# Mutating an antibody Fv against a bacterial peroxiredoxin

The starting design was an antibody Fv modelled against one face of a bacterial peroxiredoxin.

Target: MEKWVLQVMTGENWEHVLMMVKQNLERVDLKVVALGKAVVPLFAPGKVRQAMEEAVANGLNLEICTVSMEGAGLSGAELPKGATAQPGLVAISEARQQGYTYFVVA

Starting design: VH: EVQLVESGGGLVQPGGSLRLSCAASGFTLSFFGMSWVRQAPGKGLEWVASIIEGVDMTDYADSVKGRFTISADTSKNTAYLQMNSLRAEDTAVYYCARISDYGFALDLWGQGTLVTVSS VL: DIQMTQSPSSLSASVGDRVTITCRASQDISDLLAWYQQKPGKAPKLLIYSADDLESGVPSRFSGSGSGTDFTLTISSLQPEDFATYYCQQTKGNVGTFGQGTKVEIK

Folding the sequences together gives this model.
Amino acid sequence: MEKWVLQVMTGENWEHVLMMVKQNLERVDLKVVALGKAVVPLFAPGKVRQAMEEAVANGLNLEICTVSMEGAGLSGAELPKGATAQPGLVAISEARQQGYTYFVVA
Amino acid sequence: EVQLVESGGGLVQPGGSLRLSCAASGFTLSFFGMSWVRQAPGKGLEWVASIIEGVDMTDYADSVKGRFTISADTSKNTAYLQMNSLRAEDTAVYYCARISDYGFALDLWGQGTLVTVSS
Amino acid sequence: DIQMTQSPSSLSASVGDRVTITCRASQDISDLLAWYQQKPGKAPKLLIYSADDLESGVPSRFSGSGSGTDFTLTISSLQPEDFATYYCQQTKGNVGTFGQGTKVEIK
Repeated sequence: MEKWVLQVMTGENWEHVLMMVKQNLERVDLKVVALGKAVVPLFAPGKVRQAMEEAVANGLNLEICTVSMEGAGLSGAELPKGATAQPGLVAISEARQQGYTYFVVA
Repeated sequence: EVQLVESGGGLVQPGGSLRLSCAASGFTLSFFGMSWVRQAPGKGLEWVASIIEGVDMTDYADSVKGRFTISADTSKNTAYLQMNSLRAEDTAVYYCARISDYGFALDLWGQGTLVTVSS
Repeated sequence: DIQMTQSPSSLSASVGDRVTITCRASQDISDLLAWYQQKPGKAPKLLIYSADDLESGVPSRFSGSGSGTDFTLTISSLQPEDFATYYCQQTKGNVGTFGQGTKVEIK
């Protein structure tokens, strides 16, 4: 089974990332690391948060960069259900050590 | 203000040792990574060593492996390069640079510190 | 180790010229490539990360392209402050090797 870690950054089109997750979650061991401005929609009611919580319930590993949360004024905010938080570089480095292929989705 | 400041360079005899320091301010070093990159006079950039303390990763260029040791002290927000068994070809300006979570690019650099290895 | 080969090693250009610098990796590095600018006596400065993403504060006349093994840095209209040496770096491996550099000089 292929292993992918997708990095989602500020200005990124969440619609594209959500499509990649929907198309690949059952066939790929999939991690998503959100950082930059991409963290913000995950902390507001809406389509992105709902879709990602559903994906996590179906096996997605969602990690949110604590450095980006601090920059957005979200320190201590409640995470999406089933998500974890740590520095983005640490999350990506752990995934690479575990054999995940790293993709930057701008 | 986000910055890196190197120190500890100087003149040393072949076979000698030096310890370089890279002090980080304005960000937490352990949330990122750190690289040492050197540049011999009139030459290009050469990666020397990297540390990502959050995942216990260190790695070295073959040319320095066994002689140099990279480390970090998170309580001082400072990275170090211990250089032993120095050789003339180690003469260079040594930069410390932050490894970012944007494609592992080096997004922040210090001013550099000169190491001269000469008889 | 992944070898990075830059071309050309130097070039002469005039203000306003379009400048193209290439970088080739010895193996597939996907899009994990960075570009740096260095002026004499100064530390390098990040321009481009992940092959084509512009670092904050870098002028839009700089652009990057490529994936796999072949990469290009383009300066669409060279300015006086762009005379410098440019380096590529692969960031796929733990050993982040640099190209040998391209010096851009005034004609």

Binder residues are prefixed H: (heavy) or L: (light), target residues are unprefixed, and numbering is sequential along each chain. All structures and binding changes came from computational predictions for each variant, not from measurement.

CDR-H3 lay at the centre, where H:Phe104 packed against Leu89, Ile92, Ser93, Arg96 and Tyr102, and the H:Asp101 backbone hydrogen-bonded to Gln7 and Tyr102. Around it, H:Phe31 covered Val67 and Pro87, CDR-H2 rested on the helix carrying Ser93 and Gln97, and the light chain reached Met9, Arg96, Tyr102 and Val104. Each trial was compared with the template, the best design so far.

## Trial 1

With H:S30H and H:F32Y in CDR-H1, predicted affinity fell. H:His30 gave up the serine's marginal contact with Val90, while H:Tyr32, like the phenylalanine, only grazed Val67 and Leu89. These small differences did not clearly explain the decline.

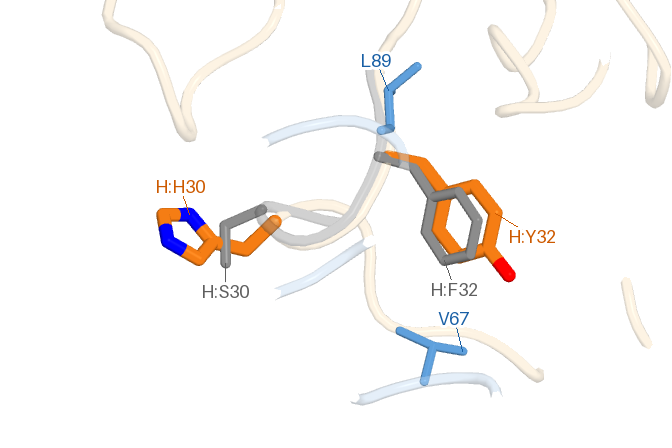
H:S30H and H:F32Y near Val67 and Leu89, with old side chains gray, new ones orange and target residues blue. Dashes in these pictures mark polar contacts in a single prediction; a bond that most other predictions lack is treated as absent in the text.

## Trial 2

H:D101N with L:D53T was expected to reduce affinity sharply. H:Asn101 hydrogen-bonded to the Leu89 backbone but lost the bonds to Gln7 and Tyr102 and the packing on Leu35. The light chain also slipped off Val104. The new bond apparently could not offset these losses.

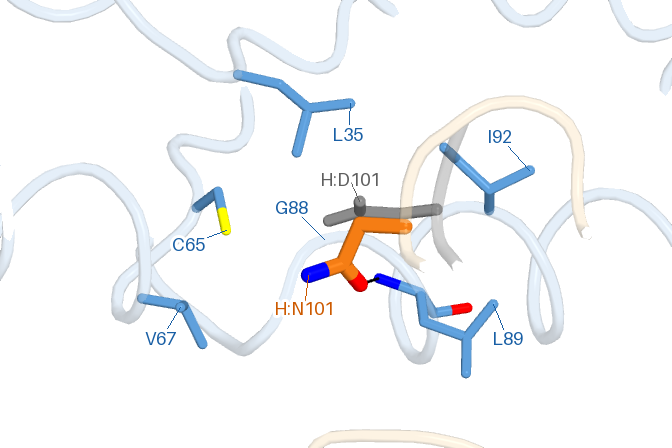
H:D101N among Leu35, Gly88 and Leu89.

## Trial 3

Combining H:V55T, H:G103S and L:T91G caused a large fall in predicted affinity and left no reliable pose. H:Val55 had packed on the Ser93 helix, and the H:Gly103 backbone had bonded to Tyr102, whereas L:Thr91 only brushed Arg96. No single mutation could be blamed.

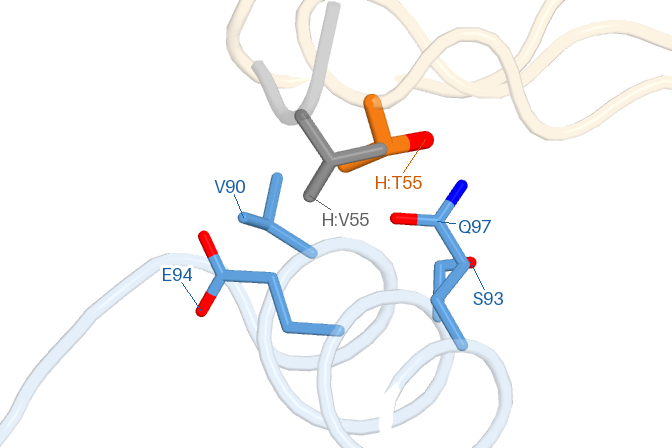
H:V55T beside Ser93, Glu94 and Gln97.

## Trial 4

After H:G33S and H:G103Y, predicted affinity dropped steeply, and the binder's placement became uncertain. Both replaced glycines, one near Leu89 and one bonded to Tyr102. Side chains there may have crowded the interface or restricted loop shape.

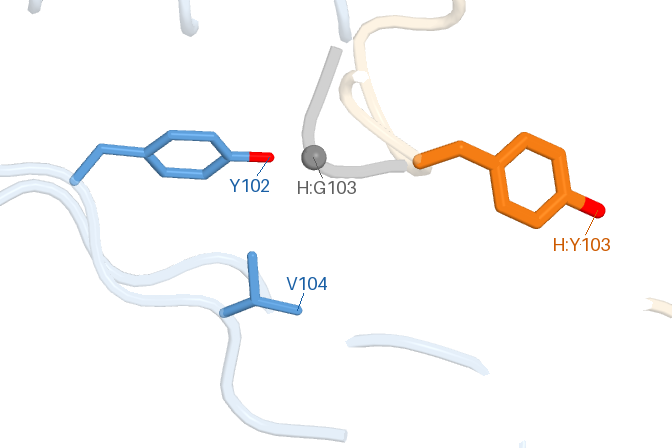
H:G103Y near Tyr102 and Val104, overlaid on the template's pose.

## Trial 5

H:F31S, H:Y102Q and L:D53S left predicted affinity essentially unchanged. H:Ser31 kept Pro87 but lost Val67, and H:Gln102 kept Met9 but lost Leu35, so neither aromatic ring appeared essential. The light chain again left Val104, suggesting that the heavy-chain mutation had mattered more in trial 2.

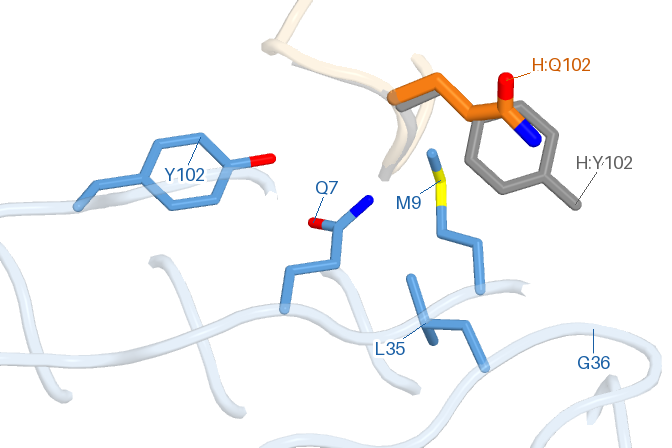
H:Y102Q near Met9 and Leu35.

## Trial 6

H:F31Y, H:G33R and H:S100T were together expected to reduce affinity greatly, and no dependable pose emerged. H:Phe31 had covered Val67 and Pro87, while the other two positions bordered Leu89. A long, charged arginine may have fitted poorly beside that hydrophobic residue.

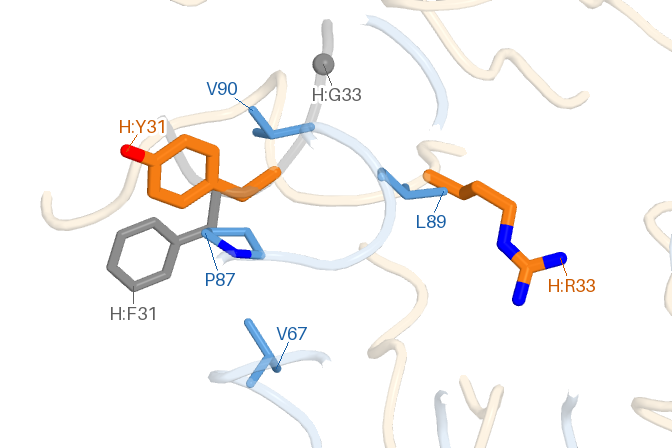
H:F31Y and H:G33R near Val67, Pro87 and Leu89.

## Trial 7

The variant carrying H:G54I, H:Y102I and L:T91E fell far below the template in predicted affinity and could not be placed confidently. It added bulk near Val90, removed the ring lying on Met9 and Leu35, and introduced an acid near Arg96. These effects were inseparable.

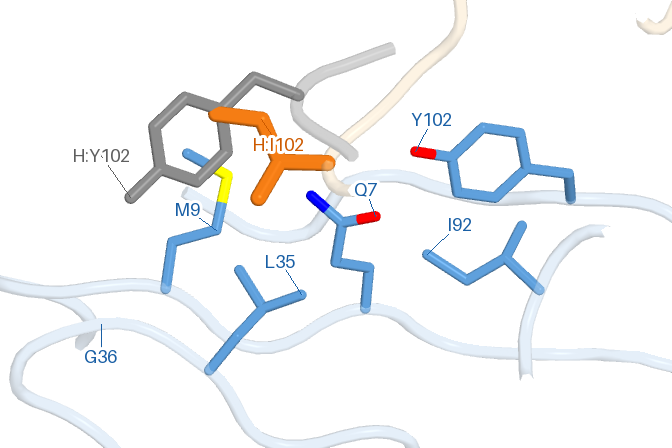
H:Y102I near Met9 and Leu35, overlaid on the template's pose.

## Trial 8

When CDR-H3 received H:D101Y, H:Y102L and H:F104K, predicted affinity plunged and the pose was unresolved. All three original residues had contacted the target. Substituting lysine for the ring against Leu89 and Ile92 plausibly cost the most, since burying a charge is unfavourable.

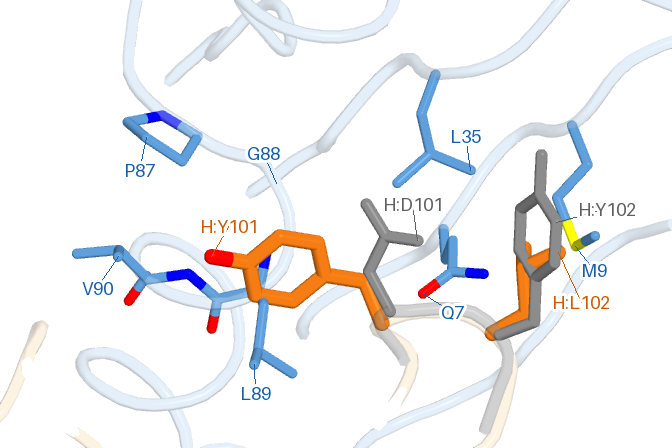
H:D101Y and H:Y102L near Met9, Leu35 and Leu89, overlaid on the template's pose.

## Trial 9

H:S30W, H:V55T and H:G103E lowered predicted affinity substantially, leaving no trustworthy pose. Tryptophan added bulk near Val90, and threonine added polarity against the Ser93 helix. Serine, tyrosine and glutamate at H:103 had now all accompanied large declines, hinting that glycine suited this spot beside Tyr102.

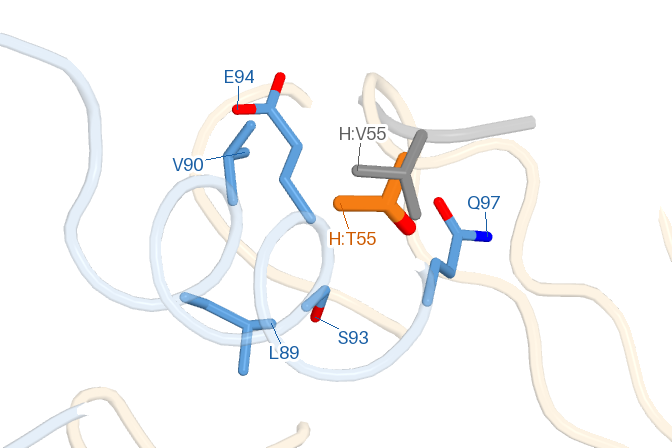
H:V55T near Ser93, Glu94 and Gln97, overlaid on the template's pose.

## Trial 10

Pairing H:F104T with L:G93Q was expected to reduce affinity severely, and the complex could not be modelled with confidence. Threonine was probably too small to cover the patch around Leu89, Ile92 and Tyr102, and a polar glutamine near Arg96 apparently did not compensate.

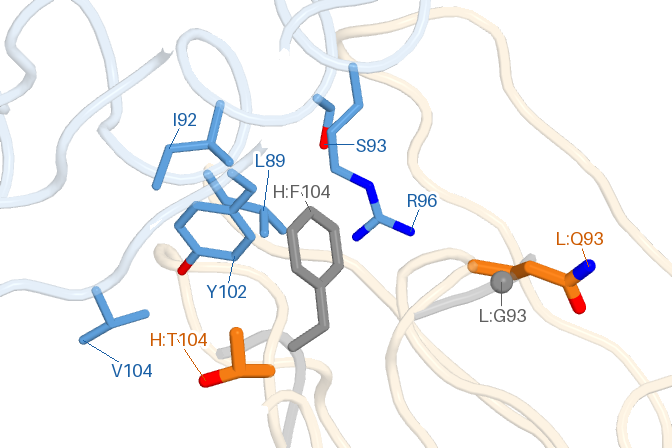
H:F104T and L:G93Q near Leu89, Ile92 and Arg96, overlaid on the template's pose.

## Trial 11

With H:V55T, H:D101H and L:T91D, predicted affinity was far lower and the binding position unclear. The heavy-chain mutations altered residues anchored to Gln97 and to Gln7 and Tyr102. Every variant at L:91 had declined steeply, although always alongside other mutations.

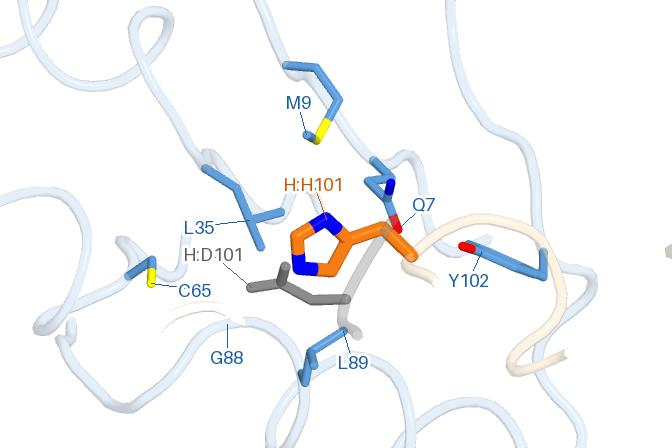
H:D101H near Gln7, Leu35 and Leu89.

## Trial 12

On introducing H:F31D and H:M57E, predicted affinity rose. H:Asp31 still packed on Val67 and Pro87, while H:Glu57 formed a hydrogen bond to Gln97, which methionine had only skimmed. H:Phe104 lost contact with Ser93. The new polar bond was a plausible, though unisolated, source of the gain. This variant became the template.

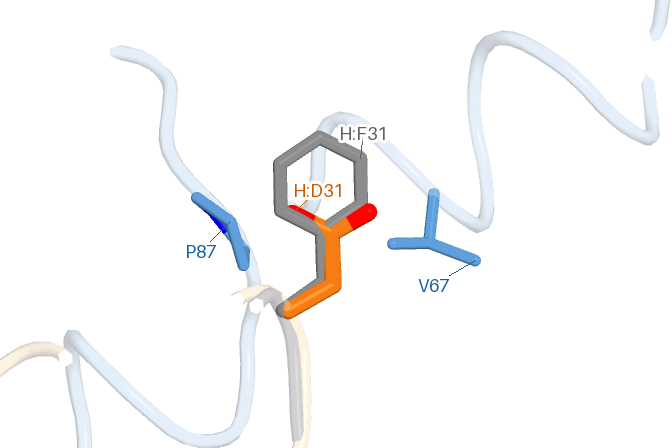
H:F31D beside Val67 and Pro87.

## Trial 13

H:D31S, H:V55A and L:Y49L made no appreciable difference to predicted affinity. The smaller side chains lost packing on Val67, the Ser93 helix and Met9, respectively, although H:Ala55 kept its backbone bond to Gln97. New contacts, including H:Ile52 on Leu89 and a bond from H:Glu57 to Ser93, may have compensated. The template was retained.

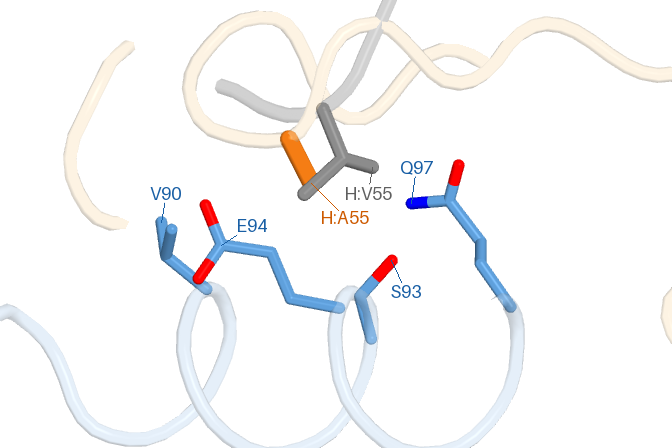
H:V55A beside Ser93, Glu94 and Gln97.

## Trial 14

H:V55T, H:D101H and L:G93F were expected to enhance affinity. The pose shifted, with L:Phe93 occupying the patch on Leu89, Ile92, Ser93, Arg96 and Tyr102 that H:Phe104 had originally covered. H:Phe104 now lay on Gln7, Met9, Leu35 and Leu89. H:His101 packed among Cys65, Val67 and Pro87 and hydrogen-bonded to the Gly88 and Leu89 backbone, while H:Thr55 used its hydroxyl to bond to Ser93.

Both heavy-chain mutations had also appeared in trial 11, so their value probably depended on context, such as the added ring, the retained L:Thr91 or the newer template. All three were carried forward.

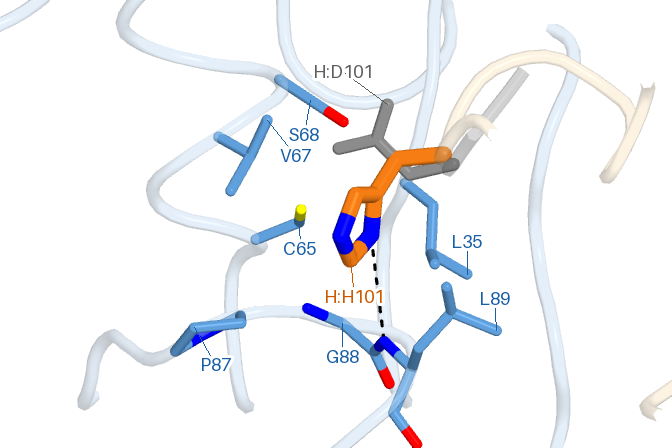
H:D101H near Cys65, Val67, Pro87 and Leu89, with the old binder overlaid on the new pose.

## Trial 15

Predicted affinity fell with H:F104L, H:L106F and L:K92E. H:Leu104 touched Val104 instead of the surface around Met9, Leu35 and Leu89, and H:His101 lost Gly36, Cys65 and Pro87. The other two positions made no stable target contact, so losing the ring was the likeliest cause.

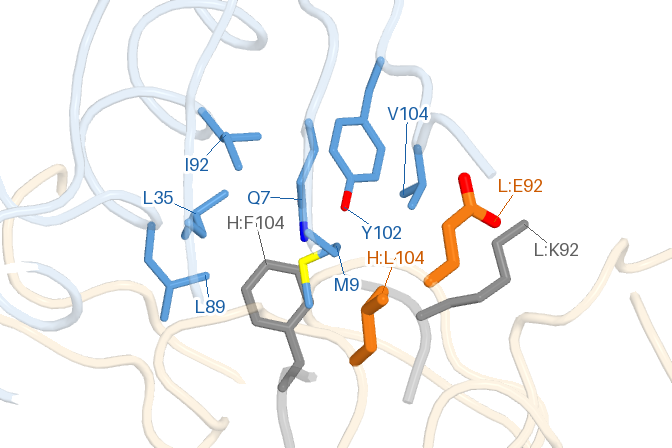
H:F104L and L:K92E, shown with Met9, Leu35, Leu89 and Val104.

## Trial 16

H:L29F, L:K92L and L:N94I raised predicted affinity. None of these positions contacted the target consistently before or after, and the only gain was H:Asp31 returning to Val67. The contacts explained little, though the new side chains may have steadied their loops. This variant replaced the template.

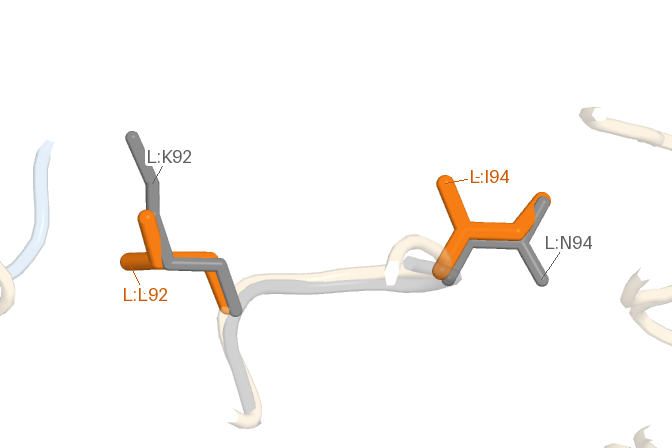
L:K92L and L:N94I, with no target residue close enough to show.

## Trial 17

In CDR-H2, H:I52N and H:G54Y were expected to reduce affinity considerably. H:Asn52 traded packing on Leu89 for a hydrogen bond to its backbone, and H:Tyr54 took over Val90 from H:Thr55. Lost hydrophobic cover or added bulk could have been responsible.

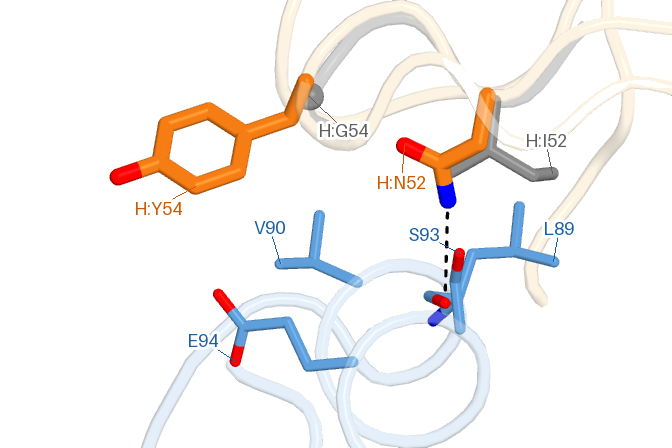
H:I52N and H:G54Y near Leu89, Val90 and Ser93.

## Trial 18

H:D31L, L:D53S and L:F93G brought a steep fall in predicted affinity. H:Leu31 preserved the Val67 and Pro87 contacts, but L:Ser53 reduced a salt bridge with Lys37 to a hydrogen bond. L:Gly93 largely vacated the patch around Leu89 and Ile92, probably the greater loss.

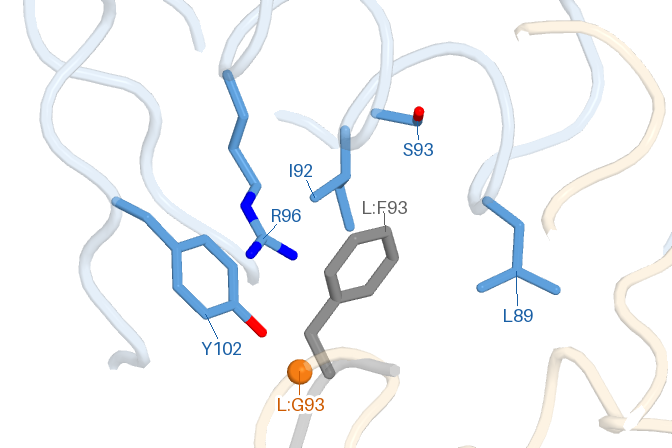
L:F93G near Leu89, Ile92, Arg96 and Tyr102.

## The final design and the target's preferences

The best design came from trial 16, with predicted affinity far above the start and a confidently modelled interface. It carried H:L29F, H:F31D, H:V55T, H:M57E, H:D101H, L:K92L, L:G93F and L:N94I.

Final design: VH: EVQLVESGGGLVQPGGSLRLSCAASGFTFSDFGMSWVRQAPGKGLEWVASIIEGTDETDYADSVKGRFTISADTSKNTAYLQMNSLRAEDTAVYYCARISHYGFALDLWGQGTLVTVSS VL: DIQMTQSPSSLSASVGDRVTITCRASQDISDLLAWYQQKPGKAPKLLIYSADDLESGVPSRFSGSGSGTDFTLTISSLQPEDFATYYCQQTLFIVGTFGQGTKVEIK

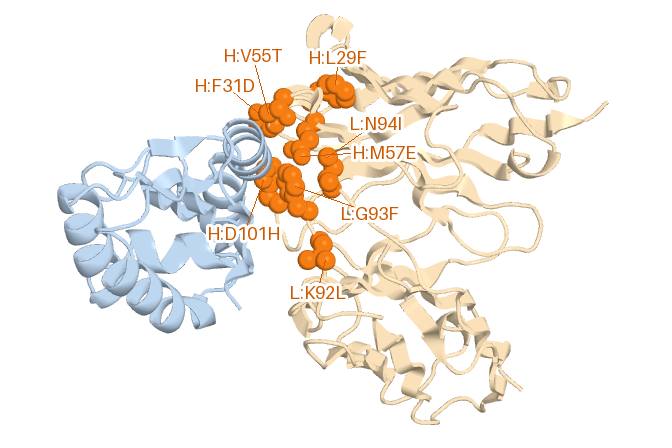
The final complex, with the target pale blue, the binder pale orange and mutated side chains as orange spheres.

The predictions favoured hydrophobic cover around Leu89, with an aromatic ring at L:93 against Ile92 and Tyr102, another at H:104 against Met9 and Leu35, and isoleucine at H:52. In that pose, histidine at H:101 combined packing near Val67 and Pro87 with a bond to the Leu89 backbone. Polar partners suited the rim: H:Thr55 bonded to Ser93 and Gln97, while H:Glu57 and L:Asp53 formed salt bridges with Arg96 and Lys37. H:31 tolerated small polar residues.

Because mutations always came in groups, individual effects remained inferences. With that caveat, the predictions argued against shrinking either central ring, replacing L:Thr91, trading hydrophobic packing for an isolated hydrogen bond, or adding side chains at H:Gly33, H:Gly54 and H:Gly103.